Interviewer: The target is bacterial NADPH-dependent 7-cyano-7-deazaguanine reductase: MSDTASFRDTLEVFENPAPTRNFTIEHHCPEFTSVCPKTGQPDYGTIVFTYVPDRVCVELKSLKMYLQKFRNEGIFYEQVTNRILDDFVAVVQPRKVTVESKWTPRGGLNSNIIVTYPDEA

The starting nanobody, numbered sequentially along its chain, is: QVQLVESGGGLVQAGGTLKLSCAASGSISLIIDMAWYRQAPGKQRELVASITGLGRIEYADSVKGRFTISKDNAENTLYLRMNSLKPEDTAVYYCKATQLKNYKLKDYWGQGTQVTVSS

Modelled complex:
Amino acid sequence: MSDTASFRDTLEVFENPAPTRNFTIEHHCPEFTSVCPKTGQPDYGTIVFTYVPDRVCVELKSLKMYLQKFRNEGIFYEQVTNRILDDFVAVVQPRKVTVESKWTPRGGLNSNIIVTYPDEA
Amino acid sequence: QVQLVESGGGLVQAGGTLKLSCAASGSISLIIDMAWYRQAPGKQRELVASITGLGRIEYADSVKGRFTISKDNAENTLYLRMNSLKPEDTAVYYCKATQLKNYKLKDYWGQGTQVTVSS
Repeated sequence: MSDTASFRDTLEVFENPAPTRNFTIEHHCPEFTSVCPKTGQPDYGTIVFTYVPDRVCVELKSLKMYLQKFRNEGIFYEQVTNRILDDFVAVVQPRKVTVESKWTPRGGLNSNIIVTYPDEA
Repeated sequence: QVQLVESGGGLVQAGGTLKLSCAASGSISLIIDMAWYRQAPGKQRELVASITGLGRIEYADSVKGRFTISKDNAENTLYLRMNSLKPEDTAVYYCKATQLKNYKLKDYWGQGTQVTVSS
């Protein structure tokens, strides 16, 4: 069994150059893949991060490497999207973030999963 | 490795003033945030005030207008001036520093200083 708890250790950060203002950063990550736990087939999608940094911003090469760690993980769309949110929040500690996963169609269905920190009231 | 040493705690009557200090030493480059936390008996540790290296300051609602955080960069010392102290401010006060090293955040804590406010 793969231990995914350490995946967040891949994420790196740098100092927010303008911490006295709220600005929004959007990262579109179109090359995401994981494995369907039910069928064993690859799942393909785009992960979109939209966040307002606090003390630090995520370093982009490390974000790419972090997402690539899921390529062989058997994980449902809902599970991986929430996991990515939790890892991003733990490392980057943003004022707010939305993680959206957009999956290629399967069986005539499109899936988009949207998770937000802080949790919506 | 960063070492933090708090001082300035003690016993004071309600309405009084104290000034806490936290001296940072060791490998102190790229400390991007420093903060004061407090923990009263039987309660969880809570943020009191924070300051970044670029000067952004935040306060807990319970202390706004009464407490002032500041930092002396030349002496690498964080301060908390506490005015209009109330018995509910009684707690152990902890200094925290967050260092950015090798593209990672690391938190360091002091051992704390006791503040006791009598009615």

Designer: Every structure and binding effect we discuss is computed rather than measured.

Interviewer: What does I32L+G55D do?

Designer: Binder I32, in CDR1, rests against target E15, while G55, in CDR2, has no lasting partner. Predicted affinity increases, making this variant the parent sequence. L32 lies against target R55, which binder T98 no longer touches, and D55 finds no steady contact. Either mutation could account for the gain.

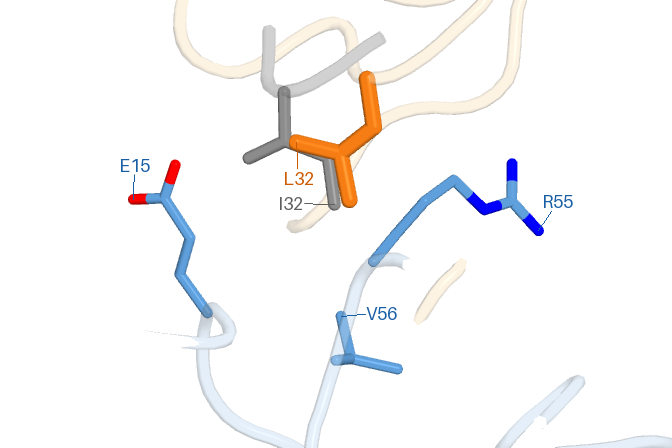
I32L near target E15, R55 and V56, with the old side chain gray, the new one orange and target residues blue. These views use one predicted model apiece and draw its polar contacts as dashes; the text goes by what most predictions agree on, which may be fewer bonds.

Interviewer: How about D33S+L105D?

Designer: Binder D33 forms a salt bridge with target R55, and L105, in CDR3, touches target V56. The variant is far less likely to bind, by the model, and has no reliable pose. Putting a charge against valine may be costly, though the mutations can't be separated.

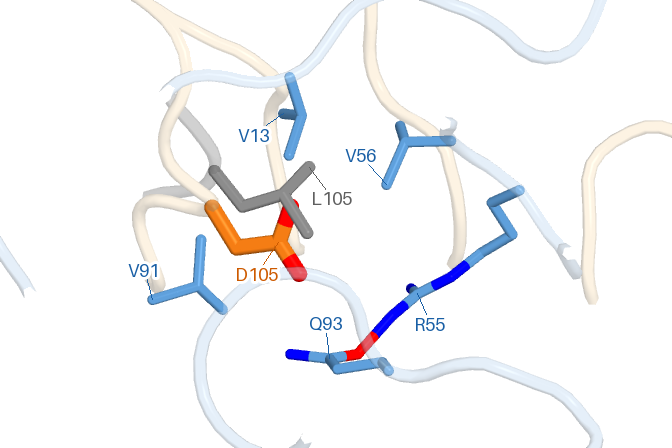
L105D laid onto the earlier pose, near target V13, V56 and V91.

Interviewer: And L100N?

Designer: L100, in CDR3, lies across target V13, F14 and E15. Predicted affinity decreases sharply. The model cannot settle on a placement, which suggests that a polar amide is a poor substitute for leucine's hydrophobic cover on this strand.

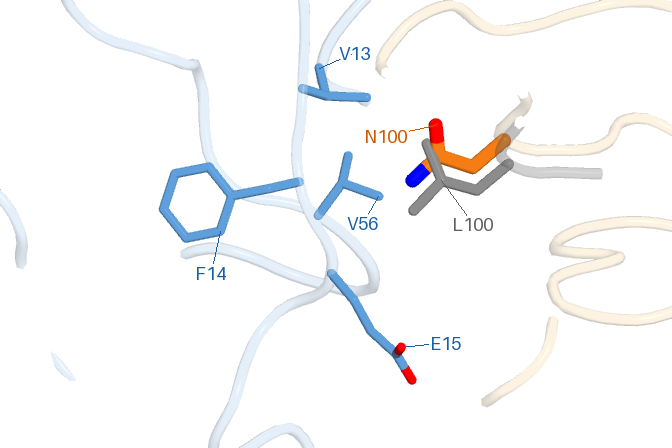
L100N beside target V13, F14 and E15.

Interviewer: What happens with D33N+T52I?

Designer: Binder D33 pairs with target R55, and T52, in CDR2, has no steady contact. Predicted affinity increases greatly, and both mutations enter the parent sequence. N33 hydrogen-bonds to target Q93, and I52 leans on the same residue. Elsewhere, binder L30 reaches target E15, the L54 backbone bonds to target D54, and binder D55 pairs with target R95. The old salt bridge appears dispensable, though neither mutation can take sole credit.

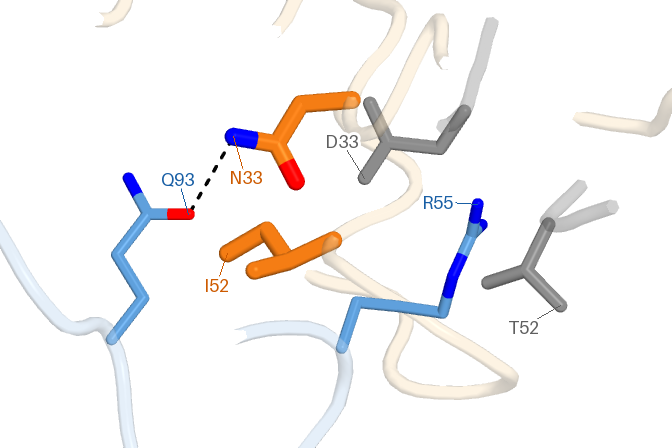
D33N+T52I with target R55 and Q93.

Interviewer: What about L32I+I52R?

Designer: Binder L32 touches target R55, and I52 touches target Q93. Predicted affinity decreases. I32 keeps its contact and adds a backbone hydrogen bond, but R52 only grazes target D54 and Q93. The contacts just gained by binder L30, L54 and D55 disappear, which may explain the decline.

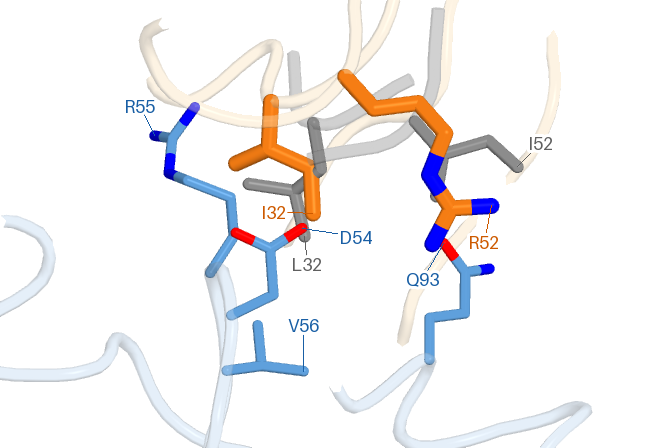
L32I+I52R near target D54, R55 and Q93.

Interviewer: How does L54F+Y103S fare?

Designer: L54, in CDR2, sits against target P19, T20 and R55. Y103, in CDR3, covers target E12 and F14 and bonds backbone to backbone with V13. By the model, binding is much less likely. Both positions keep their backbone bonds, but F54 loses target T20 while touching D54, and S103 loses target F14. Serine may be too small to replace the ring, though phenylalanine could also contribute.

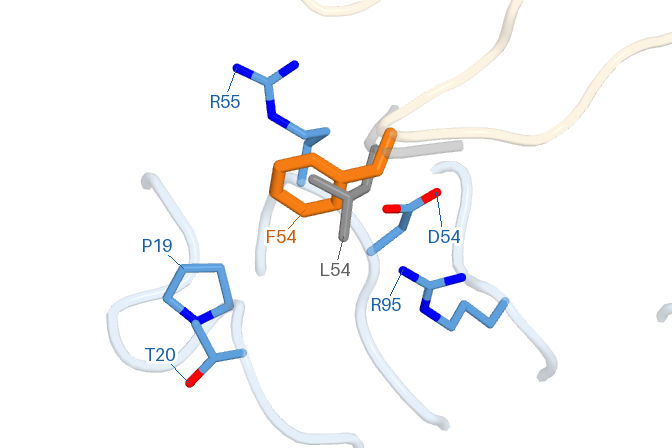
L54F among target P19, T20, D54 and R55.

Interviewer: And R56L?

Designer: R56, in CDR2, makes a salt bridge with target D54 and hydrogen bonds to the target backbone at Q93 and P94. There is a large decrease in predicted affinity, with no dependable pose. Leucine's side chain can make none of those interactions, which is the likely cause.

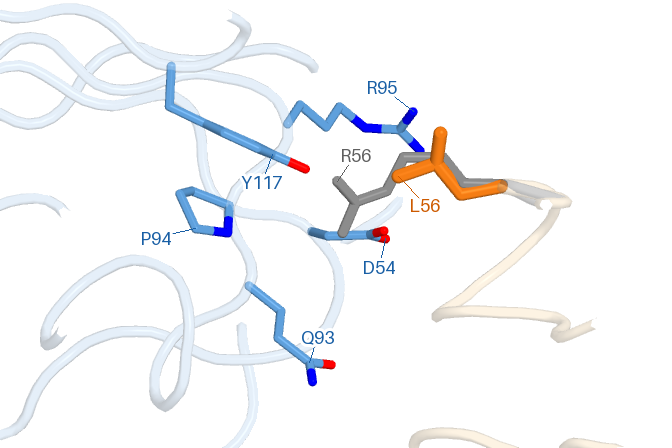
R56L laid onto the earlier pose, near target D54, Q93 and P94.

Interviewer: What comes of Y103E+L105I?

Designer: Binder Y103 lies over target E12 and F14, and L105 now touches target V91. This variant is far less likely to bind, by the model, and its placement is uncertain. One plausible reason is repulsion between the new glutamate and target E12, on top of losing the ring.

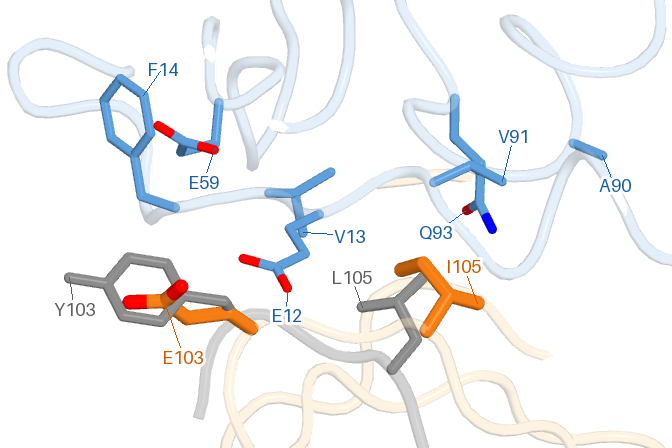
Y103E+L105I with target E12, F14, E59 and V91.

Interviewer: And Y103H+L105I?

Designer: The same contacts are at stake. Predicted affinity decreases, though less steeply. H103 keeps target E12 and the backbone bond to V13, and I105 still meets target V91. Neither H103 nor binder L100 contacts target F14, which may be the cost. Since both variants carry L105I, histidine appears better tolerated than glutamate.

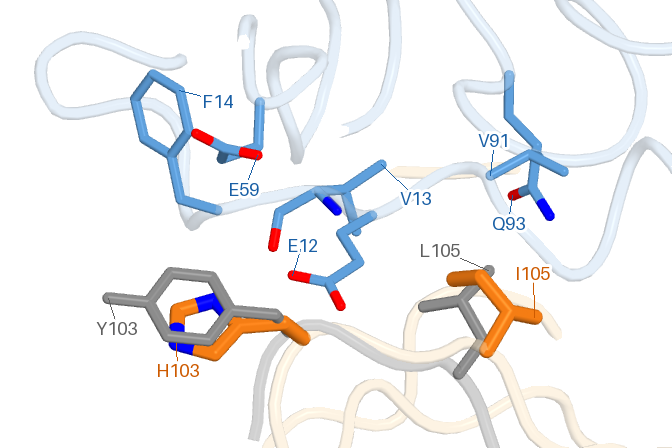
Y103H+L105I near target E12, V13, F14 and V91.

Interviewer: What does L30F+R56V do?

Designer: L30, in CDR1, touches target E15, while binder R56 holds target D54, Q93 and P94. Predicted affinity decreases greatly, and no convincing complex emerges. Given R56L, losing the arginine is probably enough, so this says little about F30.

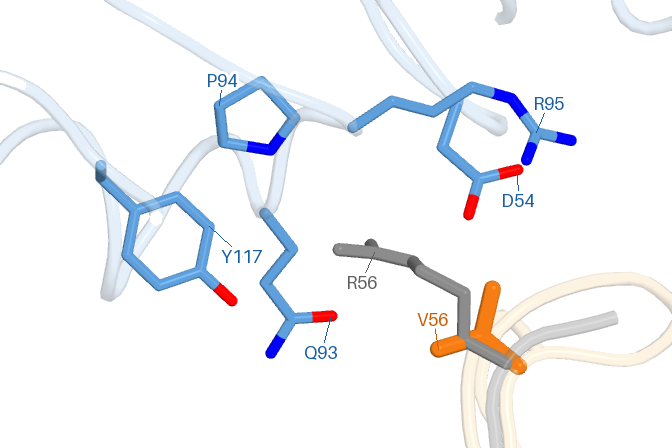
R56V laid onto the earlier pose, beside target D54, Q93 and P94.

Interviewer: How about I31V+L54M?

Designer: Binder I31 only brushes target R55, while L54 meets target P19, T20 and R55. Predicted affinity is about unchanged, and the parent sequence stays. V31 remains peripheral. M54 loses target T20 but keeps P19, R55 and the backbone bond to D54, so a flexible hydrophobic chain seems acceptable here.

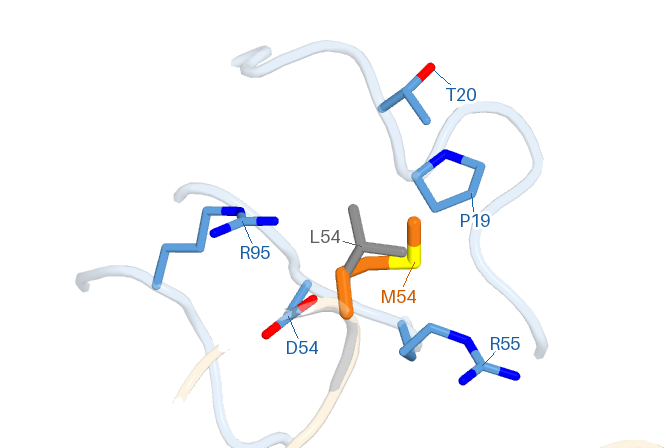
L54M with target P19, T20, D54 and R55.

Interviewer: And L32Y+Y103M?

Designer: Binder L32 rests on target R55, and Y103 on target E12 and F14. The model makes binding less likely. Y32 adds contacts with target V56, Q93 and the V91 backbone, while M103 gains target E59 but loses F14. That loss may outweigh the additions, though the contacts alone don't settle it.

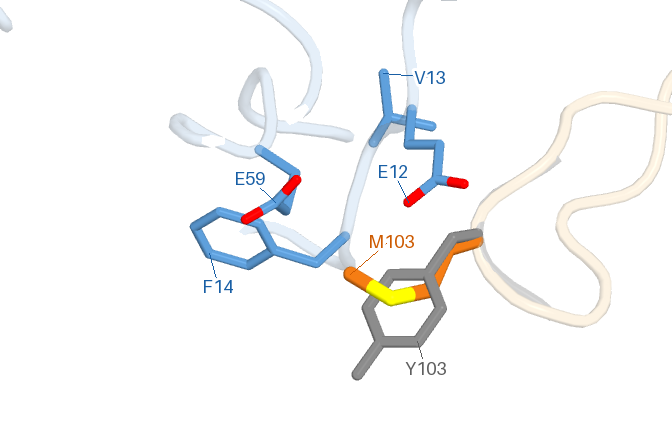
Y103M beside target E12, F14 and E59.

Interviewer: What happens with N33F?

Designer: N33, in CDR1, hydrogen-bonds to target Q93. The variant is more likely to bind, by the model, and becomes the parent sequence. F33 lies against target R55 and Q93. Binder L32 gains a backbone bond to target R55, while I52 loosens from target Q93. A broad ring against these long side chains seems worth more than the hydrogen bond it replaces.

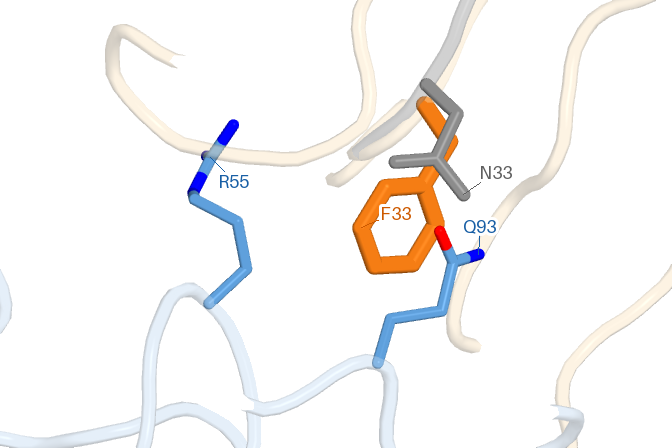
N33F with target R55 and Q93.

Interviewer: What about L32F+I52R?

Designer: Binder L32 both touches and bonds to target R55, while I52 just skims target D54 and Q93. Predicted affinity decreases steeply, leaving no trustworthy pose. The ring may crowd the interface, or arginine may sit poorly near the positive target R55.

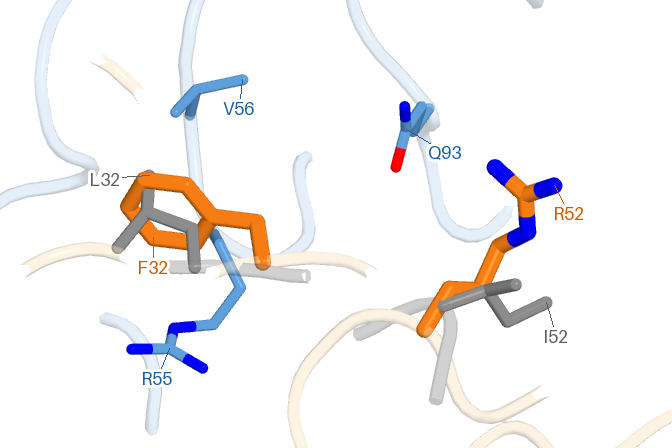
L32F+I52R near target R55, V56 and Q93.

Interviewer: How does F33L+G53L fare?

Designer: Binder F33 spans target R55 and Q93, and G53 lightly touches target D54 and R55. By the model, this variant is much less likely to bind. L33 loses target Q93. L53 meets target P19 and R55, while binder L54 loses target P19 and T20. Shrinking residue 33 and displacing L54 could both matter.

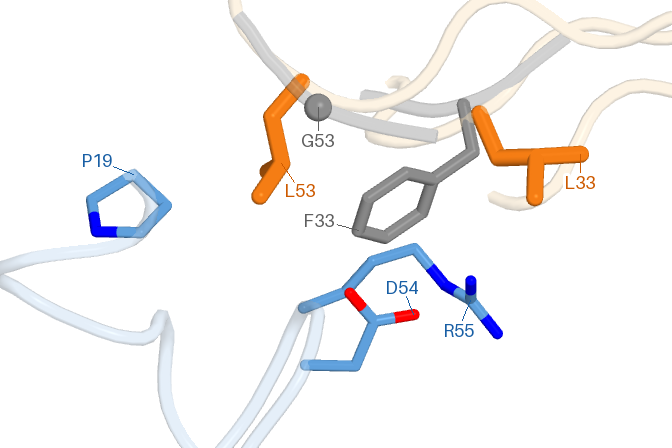
F33L+G53L near target P19, D54 and R55, with the old binder laid onto the new pose.

Interviewer: And L54I+R56W?

Designer: Binder L54 covers target P19, T20 and R55, and R56 bonds with target D54, Q93 and P94. Predicted affinity decreases greatly, with no clear placement. Tryptophan is large but uncharged, so the missing arginine interactions are again the likeliest cause.

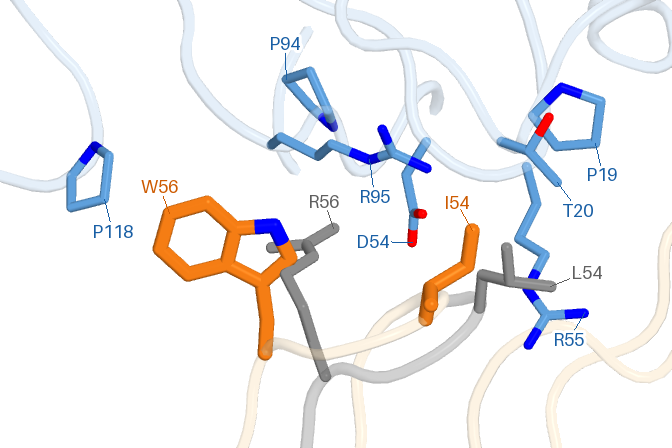
L54I+R56W among target P19, D54, P94 and R95.

Interviewer: What does L54Q+L105M do?

Designer: Binder L54 has those same partners, and L105 sits against target V13 and V91. The result is a decrease in predicted affinity. Q54 adds hydrogen bonds to target P19 and D54 but loses T20, and M105 loses target V91. The new bonds may not repay the cost of stripping water from glutamine, or methionine may fit less well.

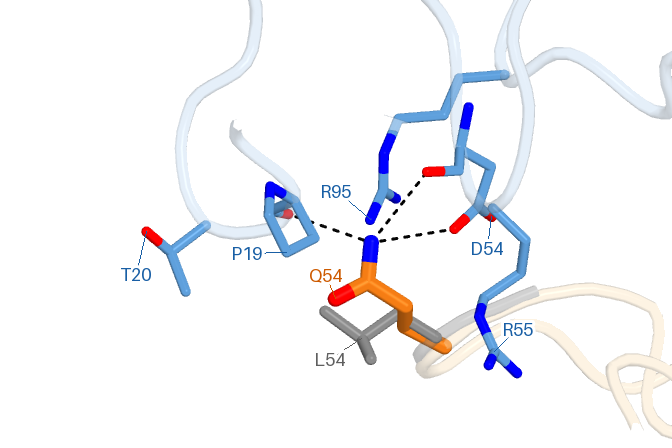
L54Q beside target P19, T20 and D54.

Interviewer: How about Y103V+K104P?

Designer: Binder Y103 contacts target E12, F14 and E59, while K104 touches target E12 and bonds to the D9 backbone. Binding becomes far less likely, by the model, and the pose is unresolved. Valine lacks the ring's reach, and proline may distort the loop where it pairs with target V13.

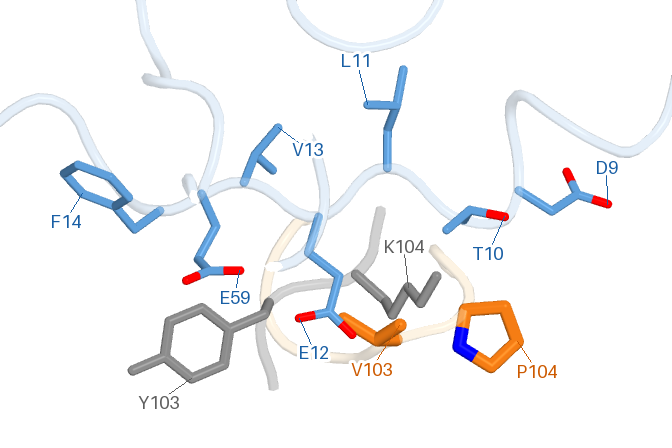
Y103V+K104P laid onto the earlier pose, near target D9, E12, V13 and F14.

Interviewer: And Y103D?

Designer: Binder Y103 lies against target E12, F14 and E59, with its backbone bonded to V13. Predicted affinity decreases sharply, and no reliable complex forms in the model. Aspartate removes the aromatic surface and is probably repelled by the target's glutamates.

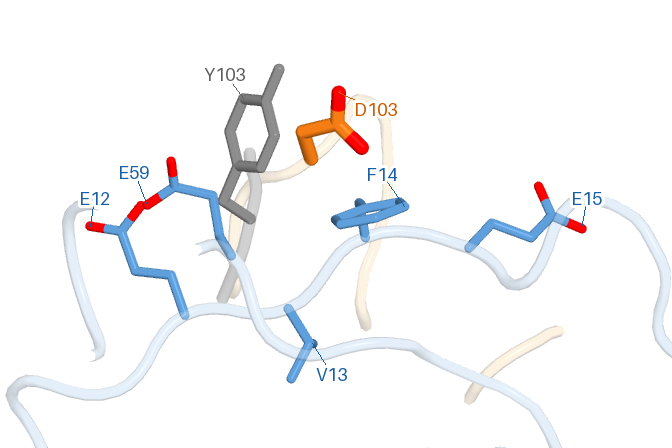
Y103D with target E12, F14 and E59.

Interviewer: Which design comes out best overall?

Designer: The one carrying I32L+D33F+T52I+G55D, with a confidently modelled interface and much higher predicted affinity than the start: QVQLVESGGGLVQAGGTLKLSCAASGSISLILFMAWYRQAPGKQRELVASIIGLDRIEYADSVKGRFTISKDNAENTLYLRMNSLKPEDTAVYYCKATQLKNYKLKDYWGQGTQVTVSS

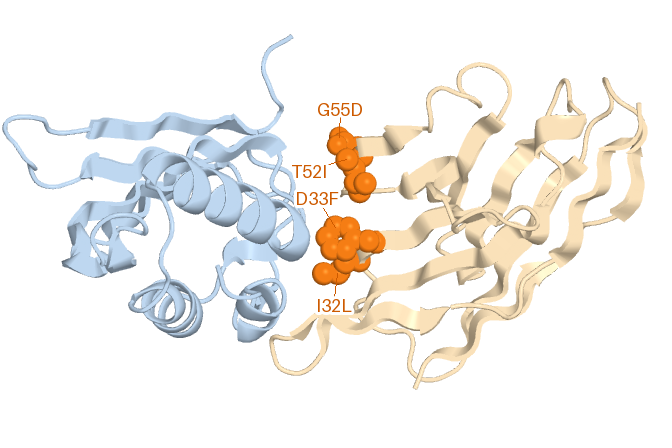
The final complex, with the target pale blue, the binder pale orange and side chains that differ from the start as orange spheres.

Interviewer: What does this target want from a binder?

Designer: The predictions favor hydrophobic and aromatic cover from CDR3 along target E12 to E15. That means leucine at binder position 100 and tyrosine at 103, with its ring against target F14 and its backbone paired with V13. Binder L105 adds contact with target V13 and V91, though it never changes alone.

In CDR2, they favor arginine at 56, to engage target D54 and the Q93 and P94 backbone, and leucine or perhaps methionine at 54, against target P19. In CDR1, they favor phenylalanine at 33, against target R55 and Q93, with leucine beside it at 32.

The clearest things to avoid in the binder are replacing R56 with a hydrophobic residue, putting an acid at 103, and swapping L100 for a small polar one. Paired mutations also caution, less firmly, against arginine at 52, bulk at 32 or 53, proline at 104 and aspartate at 105.